Swaps in a nanobody against an archaeal target

The target is an archaeal pyridoxamine 5'-phosphate oxidase N-terminal domain-containing protein.

Target sequence: MVKFTPKEIKFLKANEGCRVATSADDNPHISPVTYYFEDGYFYFATDYDTKKYFNLKKNKNIAISVDIYNPGKHKGVVVQGVSTFIEKGSEFKRLYDIFYKNFAWVRAMAWKEGEAPFVKITPKKKASWGIG

Starting nanobody, numbered sequentially along the chain: EVQLVESGGGVVQPGGSLRLSCAASGFIKGIIIMYWYRQAAGIERELIARITFGGSTDYVDSVKGRFTISRDNSENTMYLQMNSLRAEDTGLYYCAADVLLDASGWFTEYWGQGTLVTVSS

A model of the two together, with the target as the first chain:
């Protein structure tokens, strides 16, 4: 499992937005998501009718970028890894509770098993800059 | 396509009341916060009230106690009850909303076209 430095962990926990790259049939796609970082894994939610969902069903390879654009002081962590869906059961309920607690937008949407999956990202490679 | 449409504006005497509505339509997964702004001639648009999905409200001091914001989450509609209207309440009233289109957690702010409120004797 990829290990993050203490400074990288601090950065990843202090941010909640990232860009997610997926692909299928040699066609890349990028879109923004809110993520939660825990124990070296990244989690985000999506809907069953999104391009990222369809891509990840065909190709589990995924990349993310968490960055702050600030000229002269750019910071970021990029990750390549593999995805798994979490659609039901105790892990879904645990993740839903975490998202509900941490993100106001989850409280405004509220959803159940079968309405939207979580995606777990298992990192395989990482790089960072500007973090120390 | 998401659209916000205000209604209920008009001409009213000082001390009178009006009820504004803002209806959101289109493909909407959720609305986090809804807002009322107003713009009087020659000044900047001012946030006057906001309401969260859970019903928490905030008001600018000049309308506190006179205006009440509310929302109907099932109809994606919000209201502004305006009582004890004064000449300085005259202006164009805009609704705005932070709208979620999917479960990504990223939302976009949408605006209505405005509805005119005139308070005159």
């Amino acid at each position: 499992m990829v290990k993050f430095t203490p400074k990288e962990i601090k950065f990843l926990k202090a941010n909640e937005g990232c860009r997610v790259a997926t692909s299928a049939d040699d066609n890349p796609h990028i879109s923004p998501v809110t993520y939660y970082f825990e124990d070296g894994y990244f989690y985000f939610a999506t809907d069953y009718d999104t391009k990222k969902y369809f891509n990840l069903k065909k190709n589990k390879n995924i990349a993310i970028s968490v960055d702050i654009y600030n000229p002269g002081k750019h910071k970021g962590v990029v990750v390549q890894g593999v995805s798994t869906f979490i659609e039901k059961g105790s892990e879904f309920k645990r993740l839903y509770d975490i998202f509900y607690k941490n993100f106001a937008w989850v409280r405004a949407m509220a959803w159940k098993e079968g309405e939207a999956p979580f995606v777990k990202i298992t990192p395989k490679k990482k790089a960072s800059w500007g973090i120390g | 396509e998401v659209q916000l449409v205000e209604s209920g504006g008009g001409v009213v005497q000082p001390g009178g009341s009006l009820r504004l509505s803002c209806a959101a339509s289109g493909f909407i997964k959720g609305i986090i916060i809804m807002y009322w702004y107003r713009q009087a001639a020659g000044i900047e648009r001012e946030l006057i009230a906001r309401i969260t999905f859970g019903g928490s409200t905030d008001y600018v001091d000049s309308v506190k106690g006179r205006f009440t914001i509310s929302r109907d989450n099932s109809e994606n509609t919000m209201y502004l009850q305006m009582n004890s209207l004064r000449a300085e309440d005259t202006g164009l009233y805009y609704c705005a909303a932070d709208v979620l289109l999917d479960a990504s957690g990223w939302f976009t702010e949408y605006w209505g076209q405005g509805t005119l409120v005139t308070v005159s004797s």

All structures and effects on binding described here are computed estimates, and none has been measured.

Problem 1. Characterise the predicted effect on binding of two swaps in the binder, I to L at position 32 in CDR1 and E to L at position 109 in CDR3.

Solution. Neutral: predicted binding is about the same, so the start remains the best design so far. The starting binder cannot be placed reliably on the target. In the variant, L32 rests against target A104, while L109 finds no lasting partner.

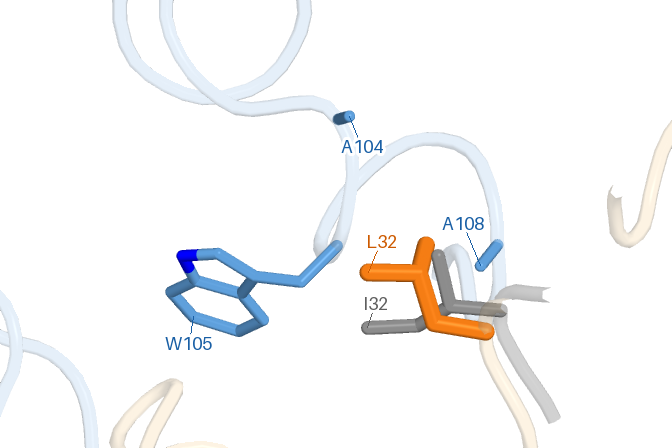
I to L at position 32 near target A104, W105 and A108, with the old side chain gray, the new one orange and target residues blue. These views use one predicted model apiece and draw its polar contacts as dashes; the text goes by what most predictions agree on, which may be fewer bonds.

Problem 2. Is predicted binding preserved, improved or reduced following A to P at position 103 and W to I at position 106, both in CDR3?

Solution. Preserved, and neither swap is kept. The binder has no dependable placement before or after, so contacts cannot explain this round.

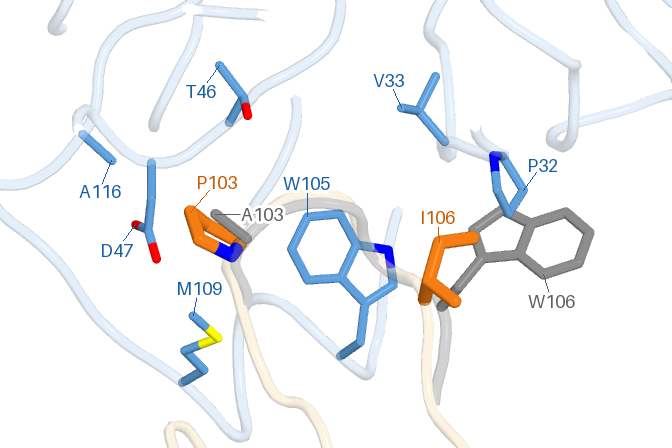
A to P at position 103 and W to I at position 106, with target residues including P32, V33 and D47.

Problem 3. How is a variant with only I to L at position 32 expected to fare against the best design so far?

Solution. It fares better and is carried forward. The binder now has a defined placement, with L32 lightly brushing target helix residues A104, W105 and A108. Leucine branches farther from the backbone than isoleucine, which may suit this nonpolar surface. The swap at position 109 probably offset this benefit in round 1.

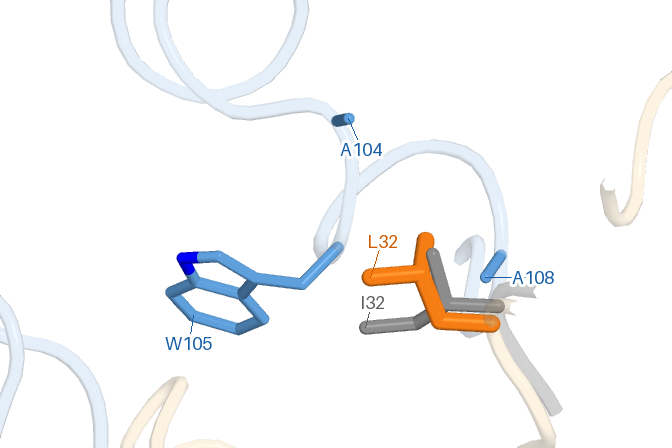
I to L at position 32, with target A104, W105 and A108.

Problem 4. Statement: D to E at position 102 with W to Y at position 106, both in CDR3, would impair recognition of the target. True?

Solution. Not true; predicted recognition stays steady, and the pair is set aside. Binder D102 grazes target D47, T50, K52 and M109. The longer glutamate forms a salt bridge with K52 but lies near the negative D47. Tyrosine keeps the tryptophan's packing against target P32 and V33 and hydrogen bonds to R19 instead of resting on it, while binder A103 loses target A45. Gains and losses may cancel.

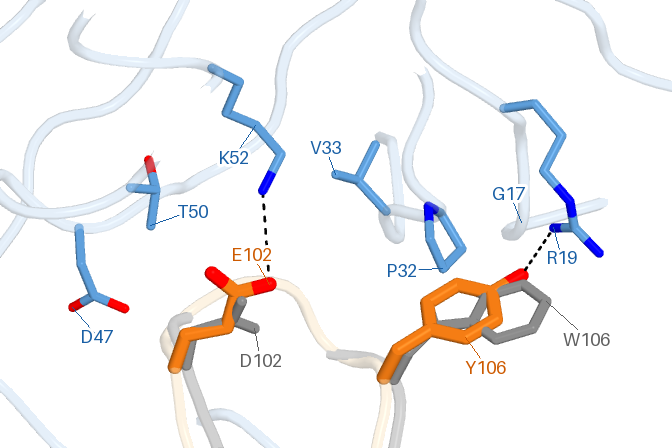
D to E at position 102 and W to Y at position 106, with target residues including R19, P32, D47 and K52.

Problem 5. Characterise the predicted effect of L to I at position 100 with G to E at position 105, both in CDR3.

Solution. Strongly unfavourable: predicted binding suffers greatly, and both swaps are dropped. Beforehand, binder L100 lies against target W105 and M109, and binder G105 skims target T34 and W105. Afterwards the binder has no reliable placement. A charged side chain may be hard to fit where glycine sat, but this round cannot separate the two swaps.

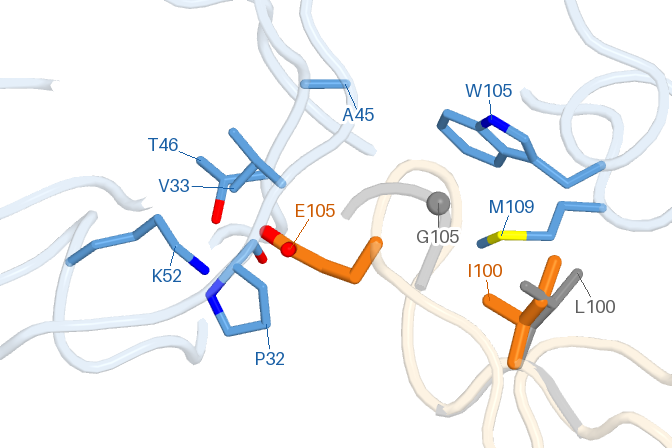
L to I at position 100 and G to E at position 105, laid onto the earlier design's pose, with target residues including W105 and M109.

Problem 6. Is predicted binding preserved, improved or reduced following G to E at position 54 in CDR2?

Solution. Improved by a wide margin, making this the best design so far. The glycine has no consistent partner, whereas glutamate forms a salt bridge with target R107. Binder L32 also settles against target W105. Pairing opposite charges plausibly anchors CDR2 to the target helix and steadies the packing nearby.

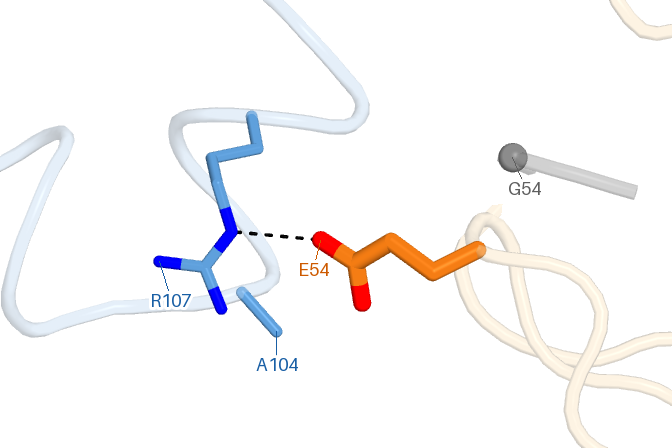
G to E at position 54, with target A104 and R107.

Problem 7. How is G to F at position 105 in CDR3 expected to fare against the best design so far?

Solution. It fares far worse, so glycine stays. Binder G105 makes only glancing contact with target T34 and W105, and with phenylalanine the binder can no longer be placed with confidence. The loop probably lacks room for a ring here, or needs a backbone shape that glycine adopts most easily.

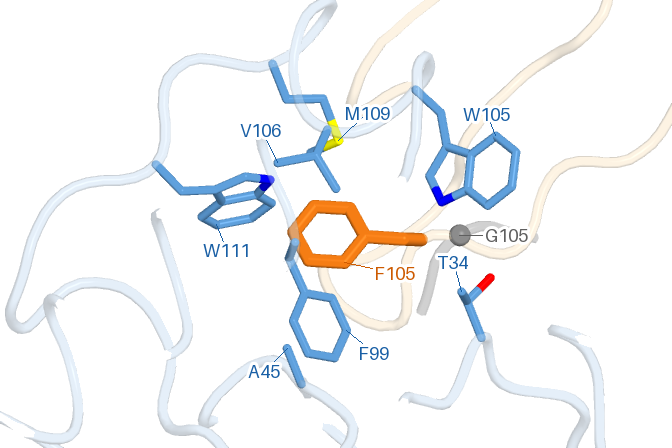
G to F at position 105, with target residues including T34, F99 and W105.

Problem 8. Statement: A to E at position 103 with W to L at position 106 would impair recognition. True?

Solution. True, predicted recognition is severely impaired, and the pair is discarded. Binder A103 nestles against target A45 and T46 and makes a backbone hydrogen bond to D47, while binder W106 leans on target R19 and P32. The variant has no trustworthy placement. Repulsion between the new glutamate and target D47 is a reasonable guess, though neither swap is tested alone.

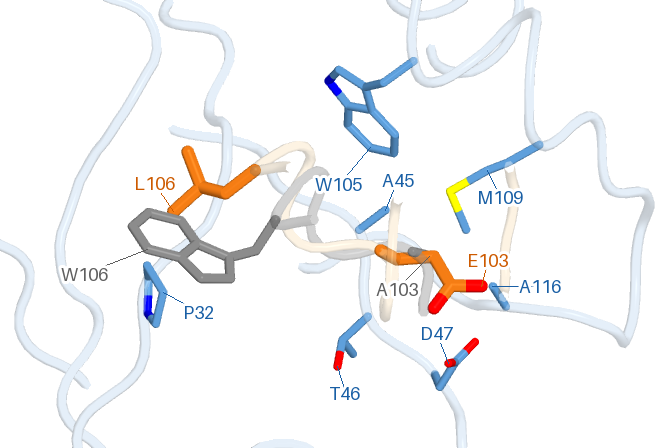
A to E at position 103 and W to L at position 106, with target residues including P32, A45, T46 and D47.

Problem 9. Characterise the predicted effect of G to N at position 105.

Solution. Unfavourable: predicted binding suffers, and the swap is not kept. Asparagine turns glycine's faint contacts into a hydrogen bond with target T34 and packing against target W105. Binder D102 gains target D47 and K52, and binder A103 gains target W111. However, binder S104 loses its backbone hydrogen bond to target T34, and binder L32 and W106 lose target A104 and R19 respectively. Making room for a side chain seems to cost more than the new contacts return.

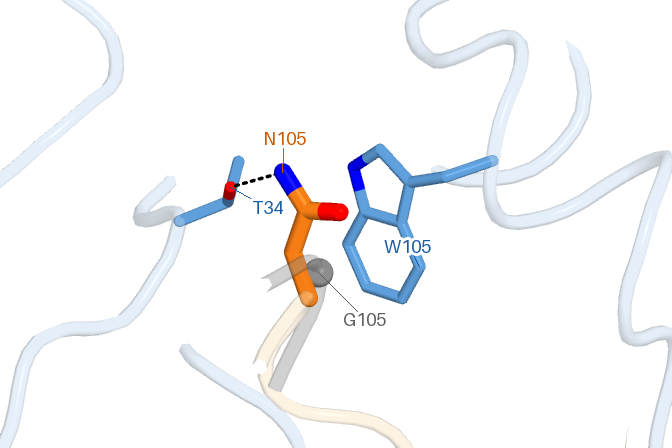
G to N at position 105, with target T34 and W105.

Problem 10. Is predicted binding preserved, improved or reduced following W to I at position 106 alone?

Solution. Preserved, so the best design so far keeps its tryptophan. That residue covers target R19 and P32, while isoleucine covers P32 and V33. A backbone hydrogen bond to target T34 passes from binder S104 to G105, and binder A103 loses target A45. This strand surface appears to accept a smaller hydrophobic side chain.

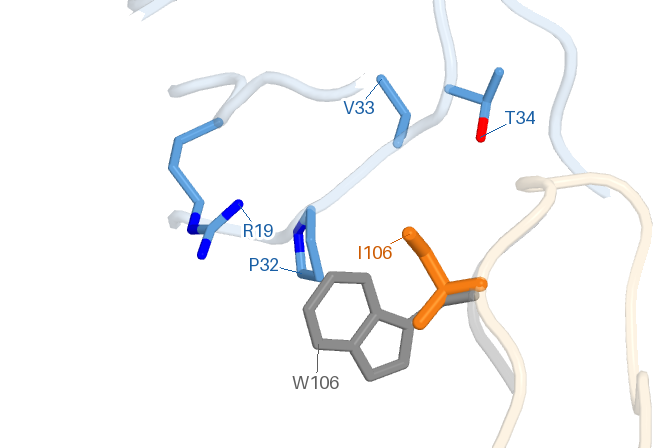
W to I at position 106, with target R19, P32, V33 and T34.

Problem 11. How is F to V at position 53 in CDR2 expected to fare against the best design so far?

Solution. It fares worse, and phenylalanine is retained. The ring spans target R107 and A108, but valine reaches only A108. The short side chain presumably gives up useful packing against the same arginine that pairs with binder E54.

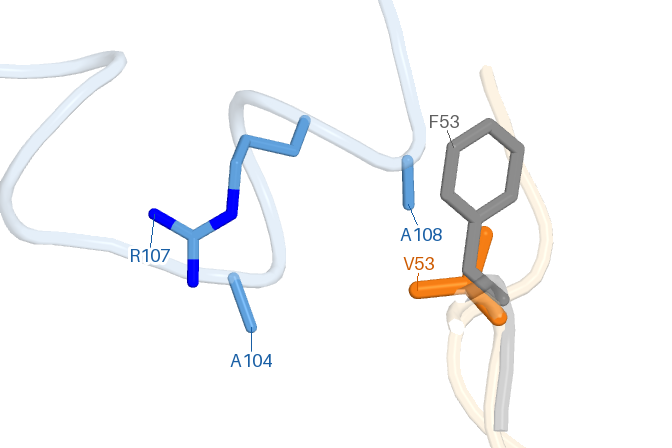
F to V at position 53, with target A104, R107 and A108.

Problem 12. Statement: A to V at position 103 with E to R at position 109, both in CDR3, would impair recognition. True?

Solution. Not true; predicted recognition improves, and both swaps are carried forward. Valine keeps alanine's contacts with target A45 and T46 and the backbone hydrogen bond to D47, and adds packing against D47, W111 and A116. Binder W106 also reaches target G17. Fuller occupation of this pocket is a likely explanation. Binder position 109 has no stable contact either way, but its charge reversal could still contribute.

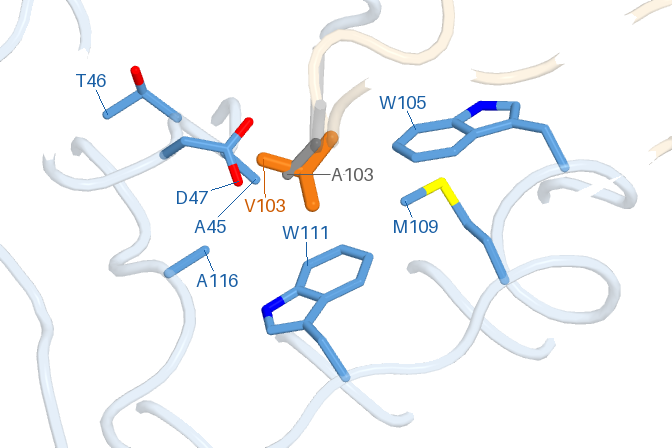
A to V at position 103, with target residues including A45, T46, D47, W111 and A116.

Problem 13. Characterise the predicted effect of F to L at position 53 with D to G at position 102.

Solution. Strongly unfavourable: predicted binding falls sharply, and neither swap stays. Leucine meets target R107 and A108 just as phenylalanine does. Glycine removes a negative charge near target D47 and only grazes D47 and M109, while binder L32 loses target A104. These modest contact changes do not explain so large a drop.

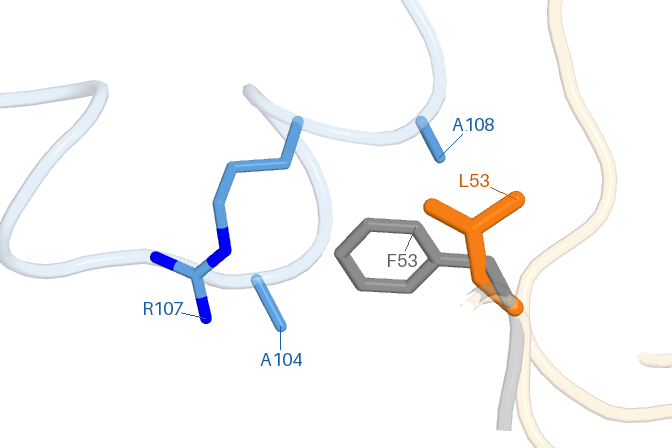
F to L at position 53, with target A104, R107 and A108.

Problem 14. Is predicted binding preserved, improved or reduced following G to V at position 30 in CDR1?

Solution. Greatly reduced, so glycine remains. Valine presses against target A108 and M109, which glycine only brushes. Meanwhile binder L32 loses target A104, and target R107 loses both its packing with binder F53 and its salt bridge with binder E54. The added bulk probably props the binder away from the helix.

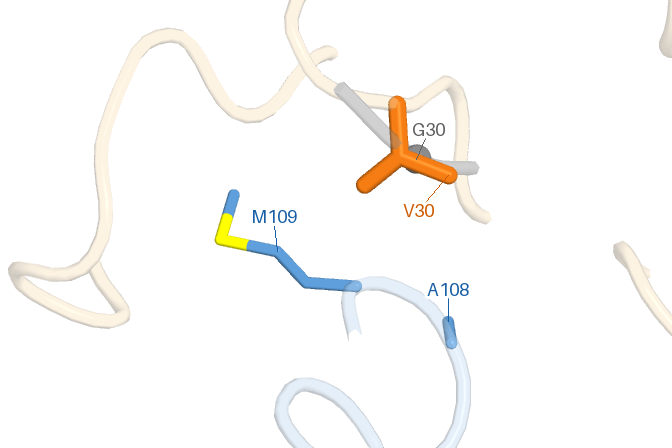
G to V at position 30, with target A108 and M109.

Problem 15. Briefly, how is a variant with K to R at position 29 in CDR1 and F to P at position 107 in CDR3 expected to fare?

Solution. It fares better and becomes the best design so far. Arginine, like lysine, forms a salt bridge with target D47 and lies along M109. Neither residue at binder position 107 has a lasting target contact, so the contacts leave the gain unexplained. Arginine's broader charged group might pair better, or proline might stiffen CDR3.

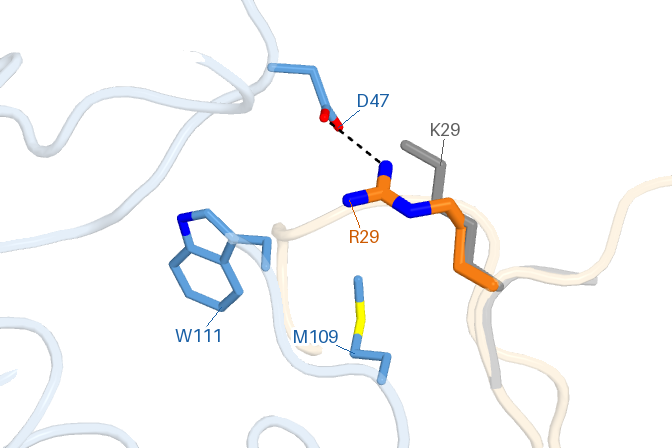
K to R at position 29, with target D47, M109 and W111.

Problem 16. Statement: D to F at position 102 would impair recognition. True?

Solution. True, predicted recognition is impaired, and aspartate stays. Phenylalanine removes the like-charge pairing with target D47, and binder V103 gains target W105, but the ring itself hardly engages target D47 and M109. It may be left largely exposed at a site better suited to a polar residue.

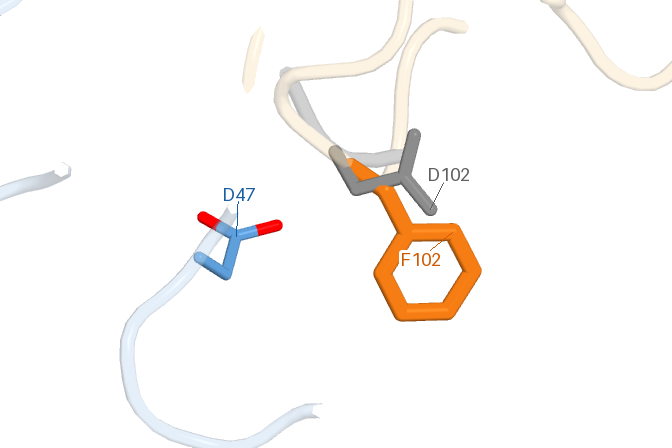
D to F at position 102, with target D47.

Problem 17. Characterise the predicted effect of F to M at position 53 with G to V at position 105.

Solution. Strongly unfavourable: predicted binding suffers heavily, and both swaps are dropped. The binder shifts on the target. Methionine meets target A108 and M109 instead of R107 and A108, and valine skims target P32 as well as T34 and W105. Binder L32 trades target A104 for A108, and binder D102 and S104 gain polar contacts with target K52 and A45. Binder R29 loses target M109, and the salt bridge from binder E54 to target R107 breaks. That break may matter most, though either swap could cause it.

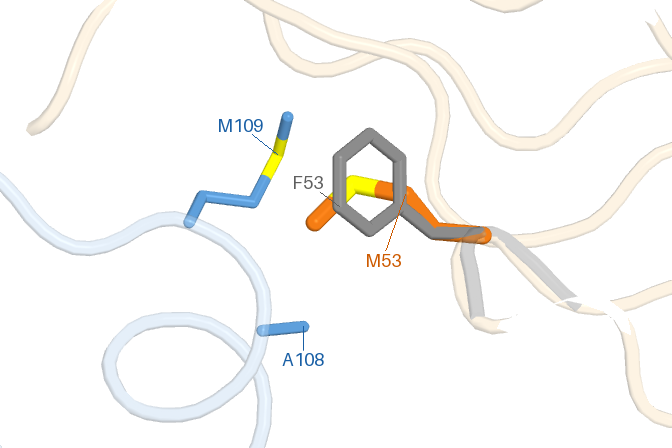
F to M at position 53, with the old binder laid onto the new pose beside target A108 and M109.

The best design overall comes from round 15 and is predicted to bind far better than the start, with a confidently modelled interface. It carries R29, L32, E54, V103, P107 and R109.

Final sequence: EVQLVESGGGVVQPGGSLRLSCAASGFIRGILIMYWYRQAAGIERELIARITFEGSTDYVDSVKGRFTISRDNSENTMYLQMNSLRAEDTGLYYCAADVLLDVSGWPTRYWGQGTLVTVSS

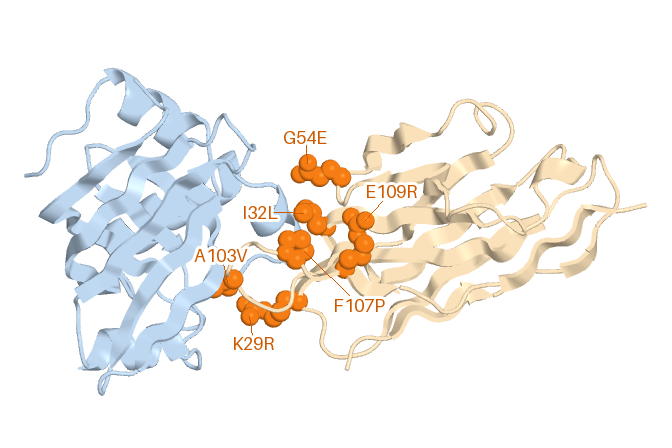
The whole final complex, with the target pale blue, the binder pale orange and side chains that differ from the start as orange spheres.

The predictions favour a binder that covers the target's helical patch from A104 to M109 with hydrophobic side chains: leucine at binder position 32, phenylalanine at 53 and leucine at 100, although the last is never varied alone. They also favour complementary charges, with glutamate at 54 facing target R107 and a positive residue at 29 facing target D47.

In CDR3, the favoured arrangement has a compact nonpolar valine at 103 among target A45, T46, W111 and A116, the backbone of binder S104 bonded to target T34, and tryptophan or isoleucine at 106 over target P32. Binder P107 and R109 make no steady contact, and their separate value is unknown.

The predictions argue against replacing the binder's glycines at 30 and 105, shrinking F53, exchanging the acid at 102 for a hydrophobic ring and, less certainly, placing an acid at 103. Extra local contact tends not to pay when it disturbs the salt bridge to target R107 or the packing along that helix.